# Reading a minibinder interface, round by round

The target, a DUF1850 domain-containing protein from Orrella marina: MALSLGVGGTPVAAQSPPEKACYLTLTQHRTGLPLASILMQQRPVQFSVEFIHSVLGTRVSDLYEMRSDGKQWRAFLIEETFEGQGYGLPYGATAPGERYERVGDGWRLTLNRVIDPLVQLPLPQQEIDLVWPIGRIRIASLSESSVRITLEGCPPD

The starting design, a 66-residue minibinder: MLTKEESLKLAKFYIEEVYGDDSKYELSFDGDKLVVKAIEGISDEERDSLEFSANKYIAAMAQLLQ

Backbone model:
């Protein structure tokens, strides 16, 4: 456990090492260069990756949940929501336990697929955002290269 | 609408971007869906994840190319 005792600066004493804090960390995939670190205040840790469907002009949202297997934390894609059909969007459930249902003018696919490593390739035309409960960031604003998303600092149970 | 050749190029790009330029893998198709039959150095679970993610990437690129 390390305390932050800054020399020449004001230490953030109210922020002793958050041994139970979880940080959603974005790194440049090929280099390991750190790009961002987001404090995730609730469990289960969930966040979305949203993008623009280039043909339909509508937003697609992929909801991820981070889960531990006792050794590492991995991303699971648990829901995809979108409007319209075709052009690469799902037409139905493809595995046991998946559900595909109409929601308003769109669709929701409920699923449970591990995505490991979670790497977002640089597709600027898709306007890819990382979205968490209290914030949003345009992934392209952080890097022109592939971005790896991991959960760091989370204590094991 | 991508040809199988175009899909294969995108799949190769995706796999090499994620697992490295020197990765060794075997691809095929089941109908219009890309199948990752084998890839060295990863588990079956990781291969399934890769297969799913590669098909999502191909679909995203098909949208951009139209």

The target site includes a stretch from Arg113 to Gln126, a patch around His29 and Arg30, and another around Phe51, His53 and Tyr87. The binder's first helix lies against target Pro117, Val119 and Leu121, while its second runs from target Arg74 and Val114 to Gln125.

All structures here, and all verdicts on binding, come from computation rather than measurement. Each round mutates the binder and compares it with the reference, the best design so far. Mutations carry forward only when they produce a new reference.

## Round 1

Problem: Assume Lys56→Glu and Gln63→Met are introduced. Is binding predicted to drop?

Solution: No, it is predicted to stay level. In the second helix, Lys56 forms salt bridges with target Asp62 and Glu80; glutamate faces them with like charge but packs against target Tyr91. Met63 trades glutamine's hydrogen bonds around target His53 and Tyr87 for contact with Val55. New packing may offset the polar losses.

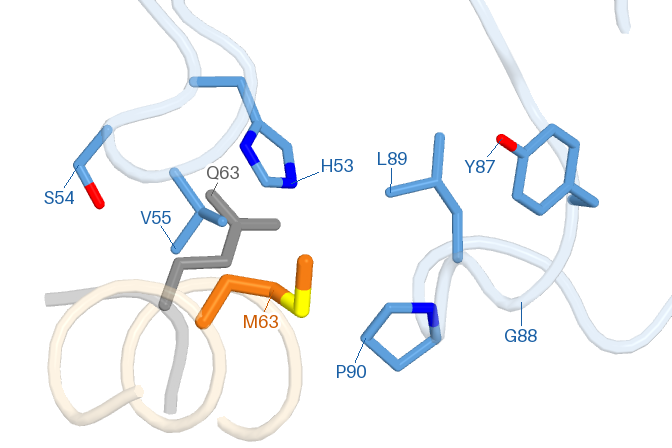
Gln63→Met near target His53, Ser54, Val55 and Tyr87, with the old side chain gray, the new one orange and target residues blue. Throughout, dashed lines are the polar contacts of just the one model drawn; the text counts only contacts that most of the models share.

## Round 2

Problem: Is the binder predicted to bind better with Asp21→Tyr and Ser49→Leu?

Solution: No, far worse, and no reliable pose emerges. Asp21, in a loop, pairs with target Arg30, while Ser49, in the second helix, hydrogen-bonds to the target backbone at Val114 and Asp116. Leucine lacks that hydroxyl and may crowd the site, though either mutation could be responsible.

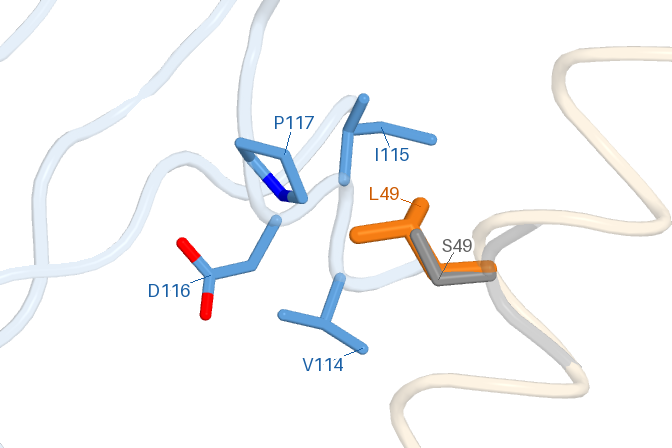
Ser49→Leu, laid onto the earlier design's pose, beside target Val114 to Pro117.

## Round 3

Problem: Do Val18→Ser and Ser49→Arg reduce predicted affinity?

Solution: Yes, sharply, and the model cannot place the binder with confidence. Val18, in the first helix, rests on target Pro117 and Val119, a nonpolar surface that presumably suits serine poorly. Arginine also brings bulk and charge to where little Ser49 meets the target backbone.

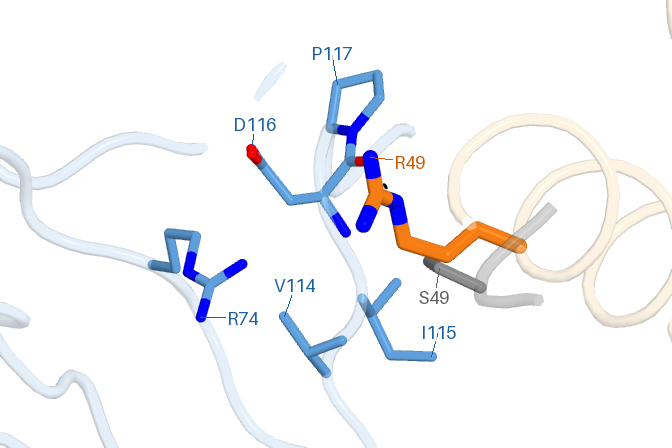
Ser49→Arg with target Arg74 and Val114 to Pro117.

## Round 4

Problem: Do Val18→Ile and Gln63→Asn cost us any predicted binding?

Solution: No, it holds. Ile18 loses target Pro117 but keeps Val119 and the backbone hydrogen bond to His29. The shorter Asn63 leaves target His53 and Tyr87 to settle against Ser54 and Val55. Both preserve the original chemistry, which may be enough.

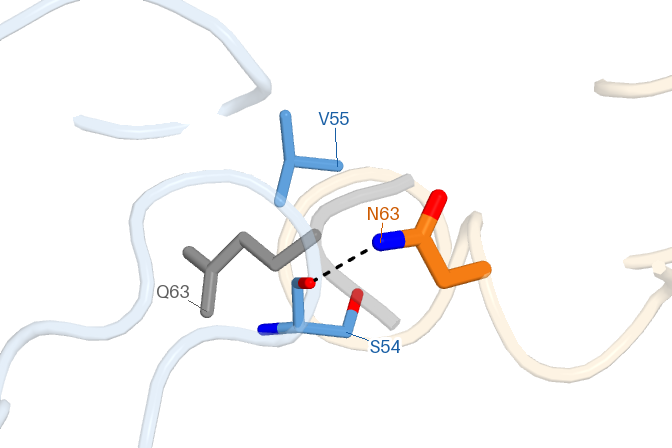
Gln63→Asn near target Ser54 and Val55, with the old binder laid onto the new pose.

## Round 5

Problem: Suppose we swap in Glu45→Gln and Tyr57→Asp. Is that a predicted upgrade?

Solution: No, a large downgrade. Both sit in the second helix. Gln45 gives up the salt bridge to target Arg74, though it hydrogen-bonds to the Asp116 backbone. Tyr57 covers target Leu121 and Leu123, whereas aspartate only grazes Gln126. Losing a charge pair and uncovering leucines could both hurt.

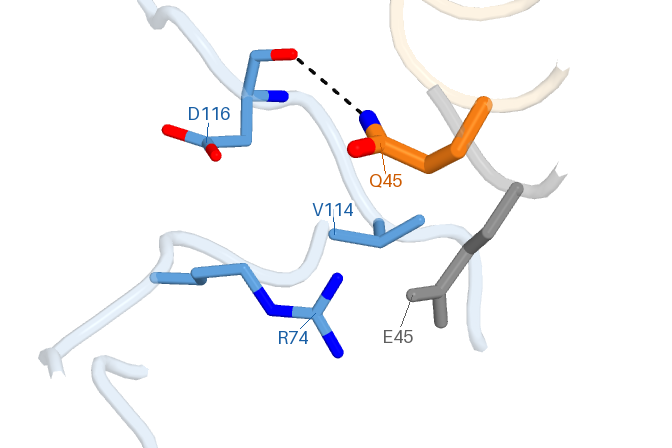
Glu45→Gln with target Arg74, Val114 and Asp116.

## Round 6

Problem: Assume Glu17→Arg and Leu64→Val are introduced. Is binding predicted to drop?

Solution: Yes, steeply, and the pose shifts. In the first helix, Glu17 pairs with target Arg30 and hydrogen-bonds to Ser146; arginine loses the pairing and reaches for the Glu144 backbone. Near the binder's end, Val64 loses leucine's contacts with target Ser54 and Gln125. Positive charge near target Arg30 is a plausible cause, but is not isolated.

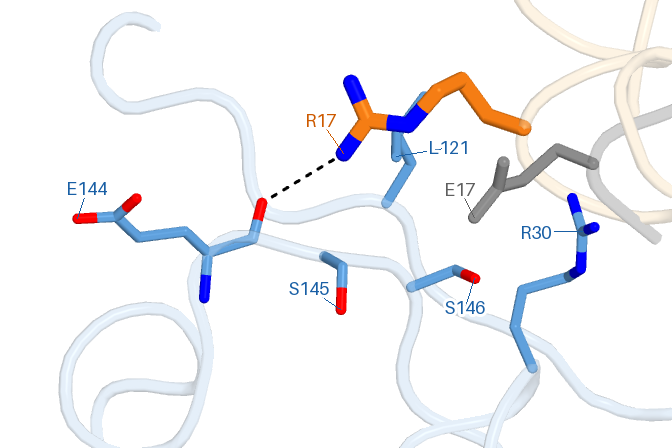
Glu17→Arg with target Arg30, Leu121, Glu144 and Ser146.

## Round 7

Problem: Is the binder predicted to bind better with Tyr57→Phe and Leu64→Glu?

Solution: No, about the same. Phe57 keeps a ring on target Leu121 while losing Leu123, so the tyrosine hydroxyl looks dispensable. Glu64 only brushes target Ser54 and Gln125, suggesting that leucine's contacts there matter little.

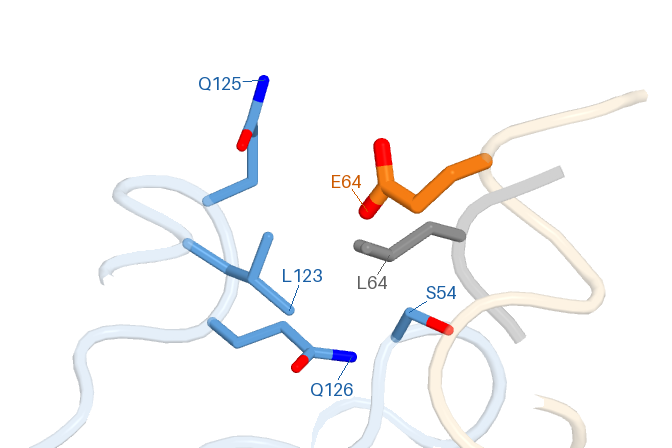
Leu64→Glu with target Ser54, Leu123, Gln125 and Gln126.

## Round 8

Problem: Do Glu45→Asp and Phe52→His reduce predicted affinity?

Solution: No, they leave it much as it is. Asp45 retains the salt bridge to target Arg74. Midway along the second helix, His52 loses phenylalanine's contact with target Leu77 but stays against Arg113 and Ile115, adding a hydrogen bond to Arg113. Keeping an acid and a flat ring seems sufficient.

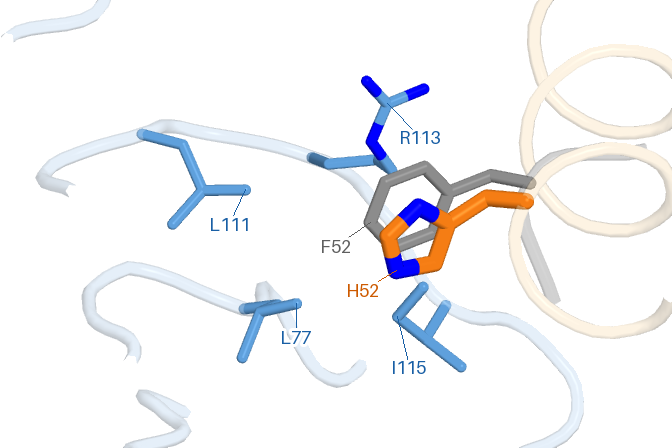
Phe52→His with target Leu77, Leu111, Arg113 and Ile115.

## Round 9

Problem: Do Lys33→Phe and Ala60→Ile cost us any predicted binding?

Solution: No, predicted binding improves, and this becomes the reference. Lys33, on the second strand, has no lasting target contact, but phenylalanine reaches target Tyr91. In the second helix, Ala60 merely skims target Leu123 and Gln126, whereas isoleucine packs against Phe51. Burying more nonpolar surface probably helps, though we cannot divide the credit.

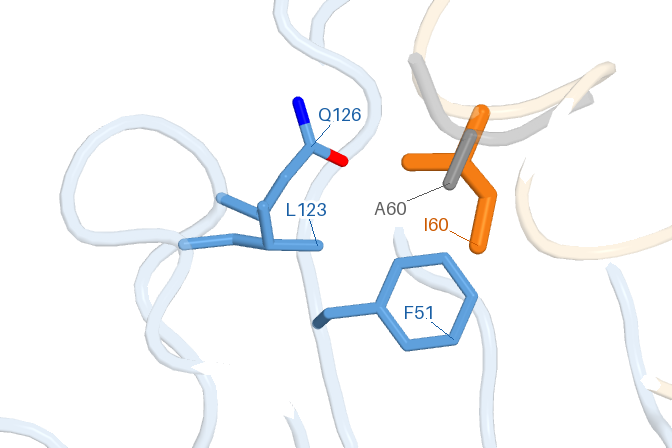
Ala60→Ile with target Phe51, Leu123 and Gln126.

## Round 10

Problem: Suppose we swap in Glu17→Tyr and Gln63→Val. Is that a predicted upgrade?

Solution: No, a severe downgrade, with no trustworthy pose. Tyrosine may be too bulky for Glu17's place among target Arg30, Leu121 and Ser146. Valine cannot reproduce Gln63's hydrogen bond to target His53, and its branching suits helices poorly. Position 63 has tolerated other changes, so suspicion leans toward Tyr17.

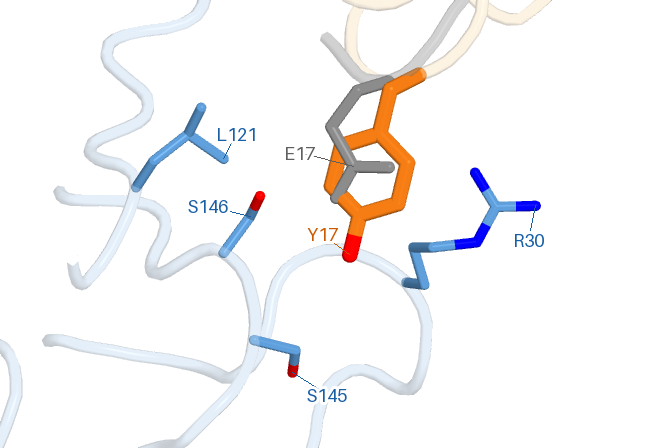
Glu17→Tyr with target Arg30, Leu121, Ser145 and Ser146.

## Round 11

Problem: Assume Gln63→Met and Leu64→Phe are introduced. Is binding predicted to drop?

Solution: No, it is predicted to stay level. Met63 still leans on target His53 but loses the hydrogen bond to it and the contact with Tyr87. Where Leu64 touches target Gln126, phenylalanine also covers Ser54, Leu123 and Gln125. More contact at this end brings no evident net gain.

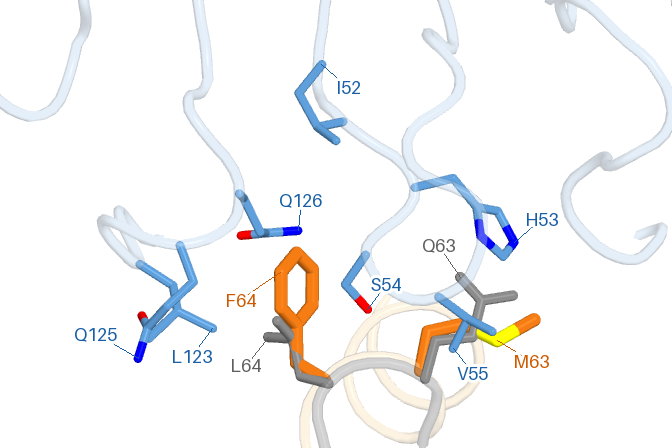
Leu64→Phe and Gln63→Met with target His53, Ser54, Leu123, Gln125 and Gln126.

## Round 12

Problem: Is the binder predicted to bind better with Ser7→Lys and Asp22→Leu?

Solution: Yes, better, and this becomes the reference. Neither position 7, in the first helix, nor position 22, in a loop, makes steady target contact before or after. The contacts do not explain the gain; an effect on the binder's fold or overall charge is only a guess.

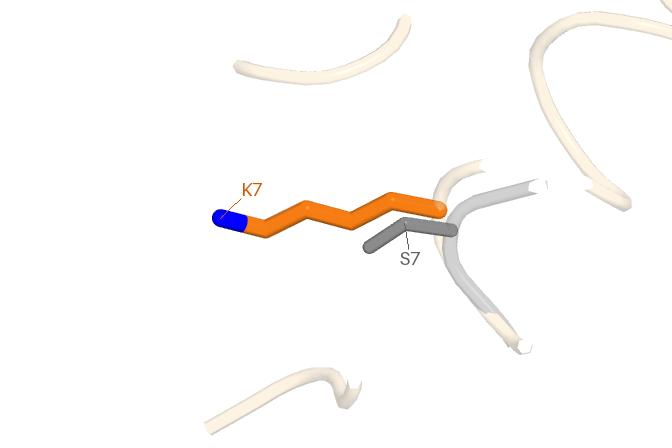
Ser7→Lys, with no target residue close enough to be drawn.

## Round 13

Problem: Do Glu45→His and Met61→Pro reduce predicted affinity?

Solution: Yes, greatly, and the binder moves. His45 keeps target Val114 but loses the Arg74 salt bridge. Pro61 touches target Val55 instead of methionine's partner, Leu123. Proline lacks the backbone hydrogen that a helix needs, so distortion may compound the lost charge pair.

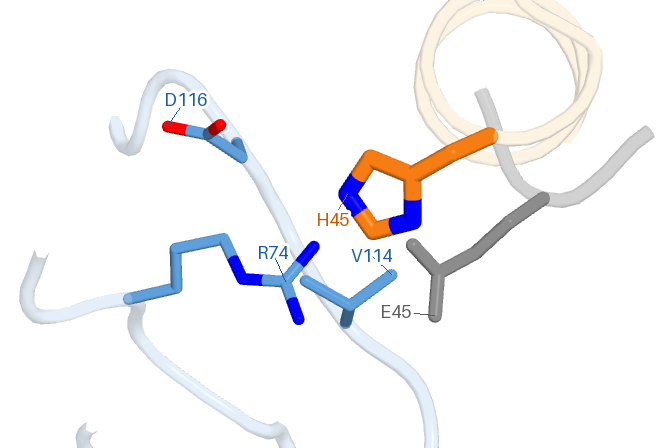
Glu45→His with target Arg74, Val114 and Asp116.

## Round 14

Problem: Do Val18→Trp and Tyr19→Val cost us any predicted binding?

Solution: Yes, a great deal. Trp18 keeps valine's target partners, but Val19 loses tyrosine's packing on target Pro117. The binder's neighboring Glu17 also loses its original hydrogen bonds to target His29 and Ser146, gaining a backbone bond to the latter. An oversized ring, a missing ring or both may unsettle the first helix.

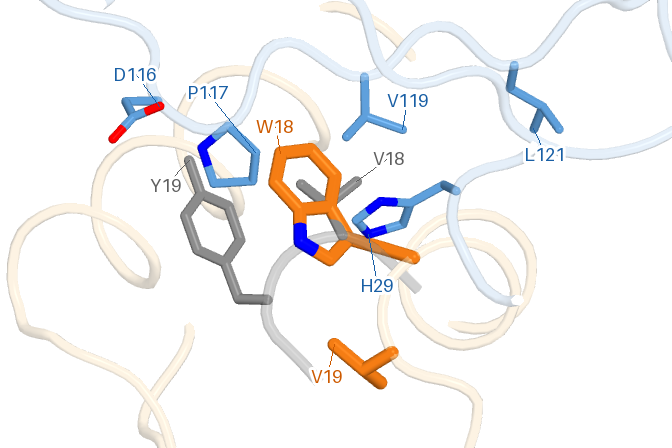
Val18→Trp and Tyr19→Val with target His29, Pro117, Val119 and Leu121.

## Round 15

Problem: Suppose we swap in Ile60→Trp and Met61→Leu. Is that a predicted upgrade?

Solution: No, a downgrade. Trp60 stays on target Phe51 but exchanges Tyr87 for His53, while Leu61 hardly reaches target Leu123, which methionine packs against. Tryptophan may overfill its space, or leucine may fall short.

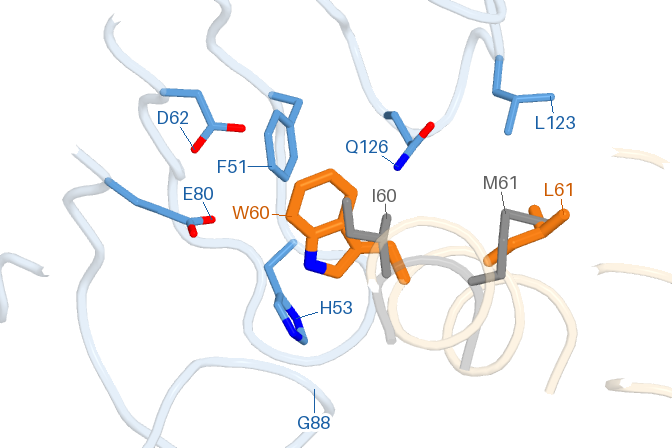
Ile60→Trp and Met61→Leu with target Phe51, His53 and Leu123.

## Round 16

Problem: Assume Phe13→Tyr and Glu17→Asn are introduced. Is binding predicted to drop?

Solution: No, it is predicted to hold steady. In the first helix, Tyr13 packs on target Leu121 as phenylalanine does. Asn17 lets go of target Arg30 but keeps the hydrogen bonds to His29 and Ser146. Position 17 therefore seems to need a compact polar group more than a negative charge.

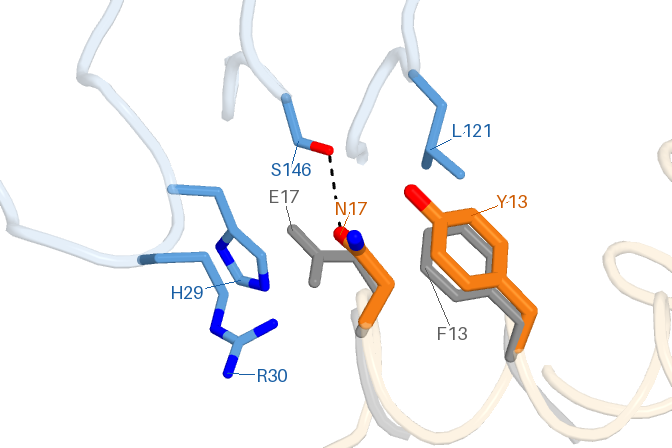
Glu17→Asn and Phe13→Tyr with target His29, Arg30, Leu121 and Ser146.

## Round 17

Problem: Is the binder predicted to bind better with Glu45→Arg and Ser49→Thr?

Solution: No, worse. Arg45 replaces the salt bridge to target Arg74 with a meeting of like charges. Thr49 still touches target Val114 but, despite its hydroxyl, loses serine's hydrogen bond to that backbone. Either loss could explain the decline.

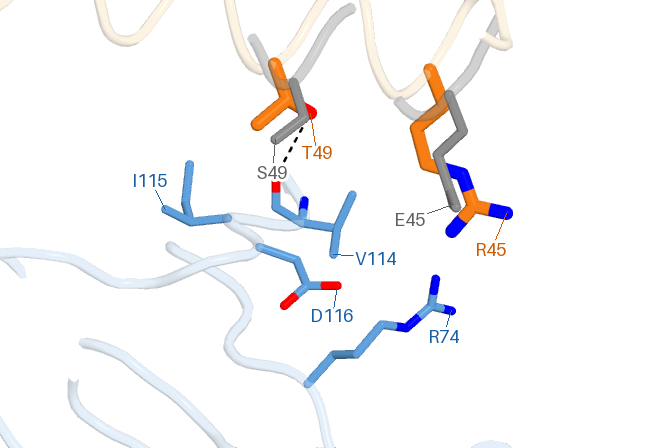
Ser49→Thr and Glu45→Arg with target Arg74, Val114, Ile115 and Asp116.

## Round 18

Problem: Do Ser49→Arg and Leu64→Phe reduce predicted affinity?

Solution: Yes, they reduce it. Arg49 loses the hydrogen bond to target Val114 and brings positive charge near target Arg74, whose salt bridge with binder Glu45 disappears. Phe64 trades target His53 for Ser54 and Leu123. Since Phe64 is tolerated in round 11, Arg49 is the likelier cause.

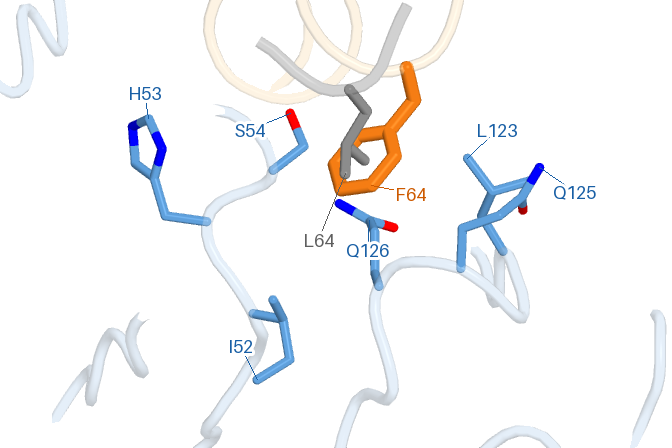
Leu64→Phe with target His53, Ser54, Leu123, Gln125 and Gln126.

## What this target wants

The best design is the reference from round 12: MLTKEEKLKLAKFYIEEVYGDLSKYELSFDGDFLVVKAIEGISDEERDSLEFSANKYIAIMAQLLQ

It carries Ser7→Lys, Asp22→Leu, Lys33→Phe and Ala60→Ile. It is predicted to bind far better than the start, with a confidently modelled interface in which Phe33 rests against target Gly92.

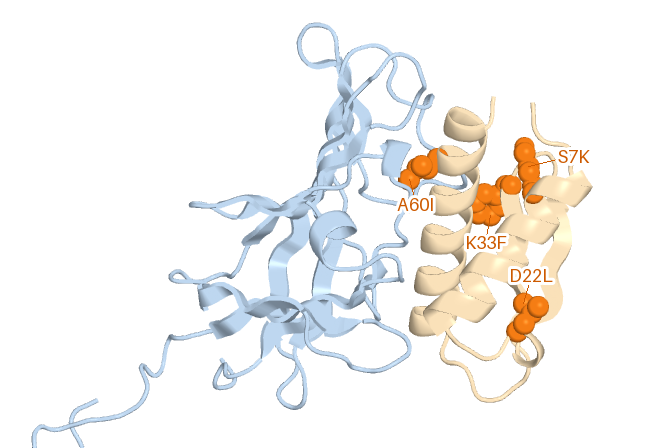
The whole final complex, with the target pale blue, the binder pale orange and side chains that differ from the start as orange spheres.

Because mutations come in pairs, individual preferences remain inferences. On the binder's first helix, the predictions favor aromatic rings at 13, 14 and 19 and valine or isoleucine at 18, covering target Pro117, Val119 and Leu121. Position 17 suits glutamate or asparagine, hydrogen-bonding to target Ser146.

On the second helix, they favor an acid at 45 facing target Arg74, serine at 49 against the target backbone, rings at 52 and 57, and methionine at 61. They also favor isoleucine at 60 together with phenylalanine at 33, reaching the target's surface around Phe51 and Tyr91. Positions 56, 63 and 64 look more forgiving.

The predictions argue against arginine near target Arg30 or Arg74, anything larger than serine at 49, tyrosine at 17, tryptophan at 18 or 60, small polar residues at 18 or 57, and proline within the second helix.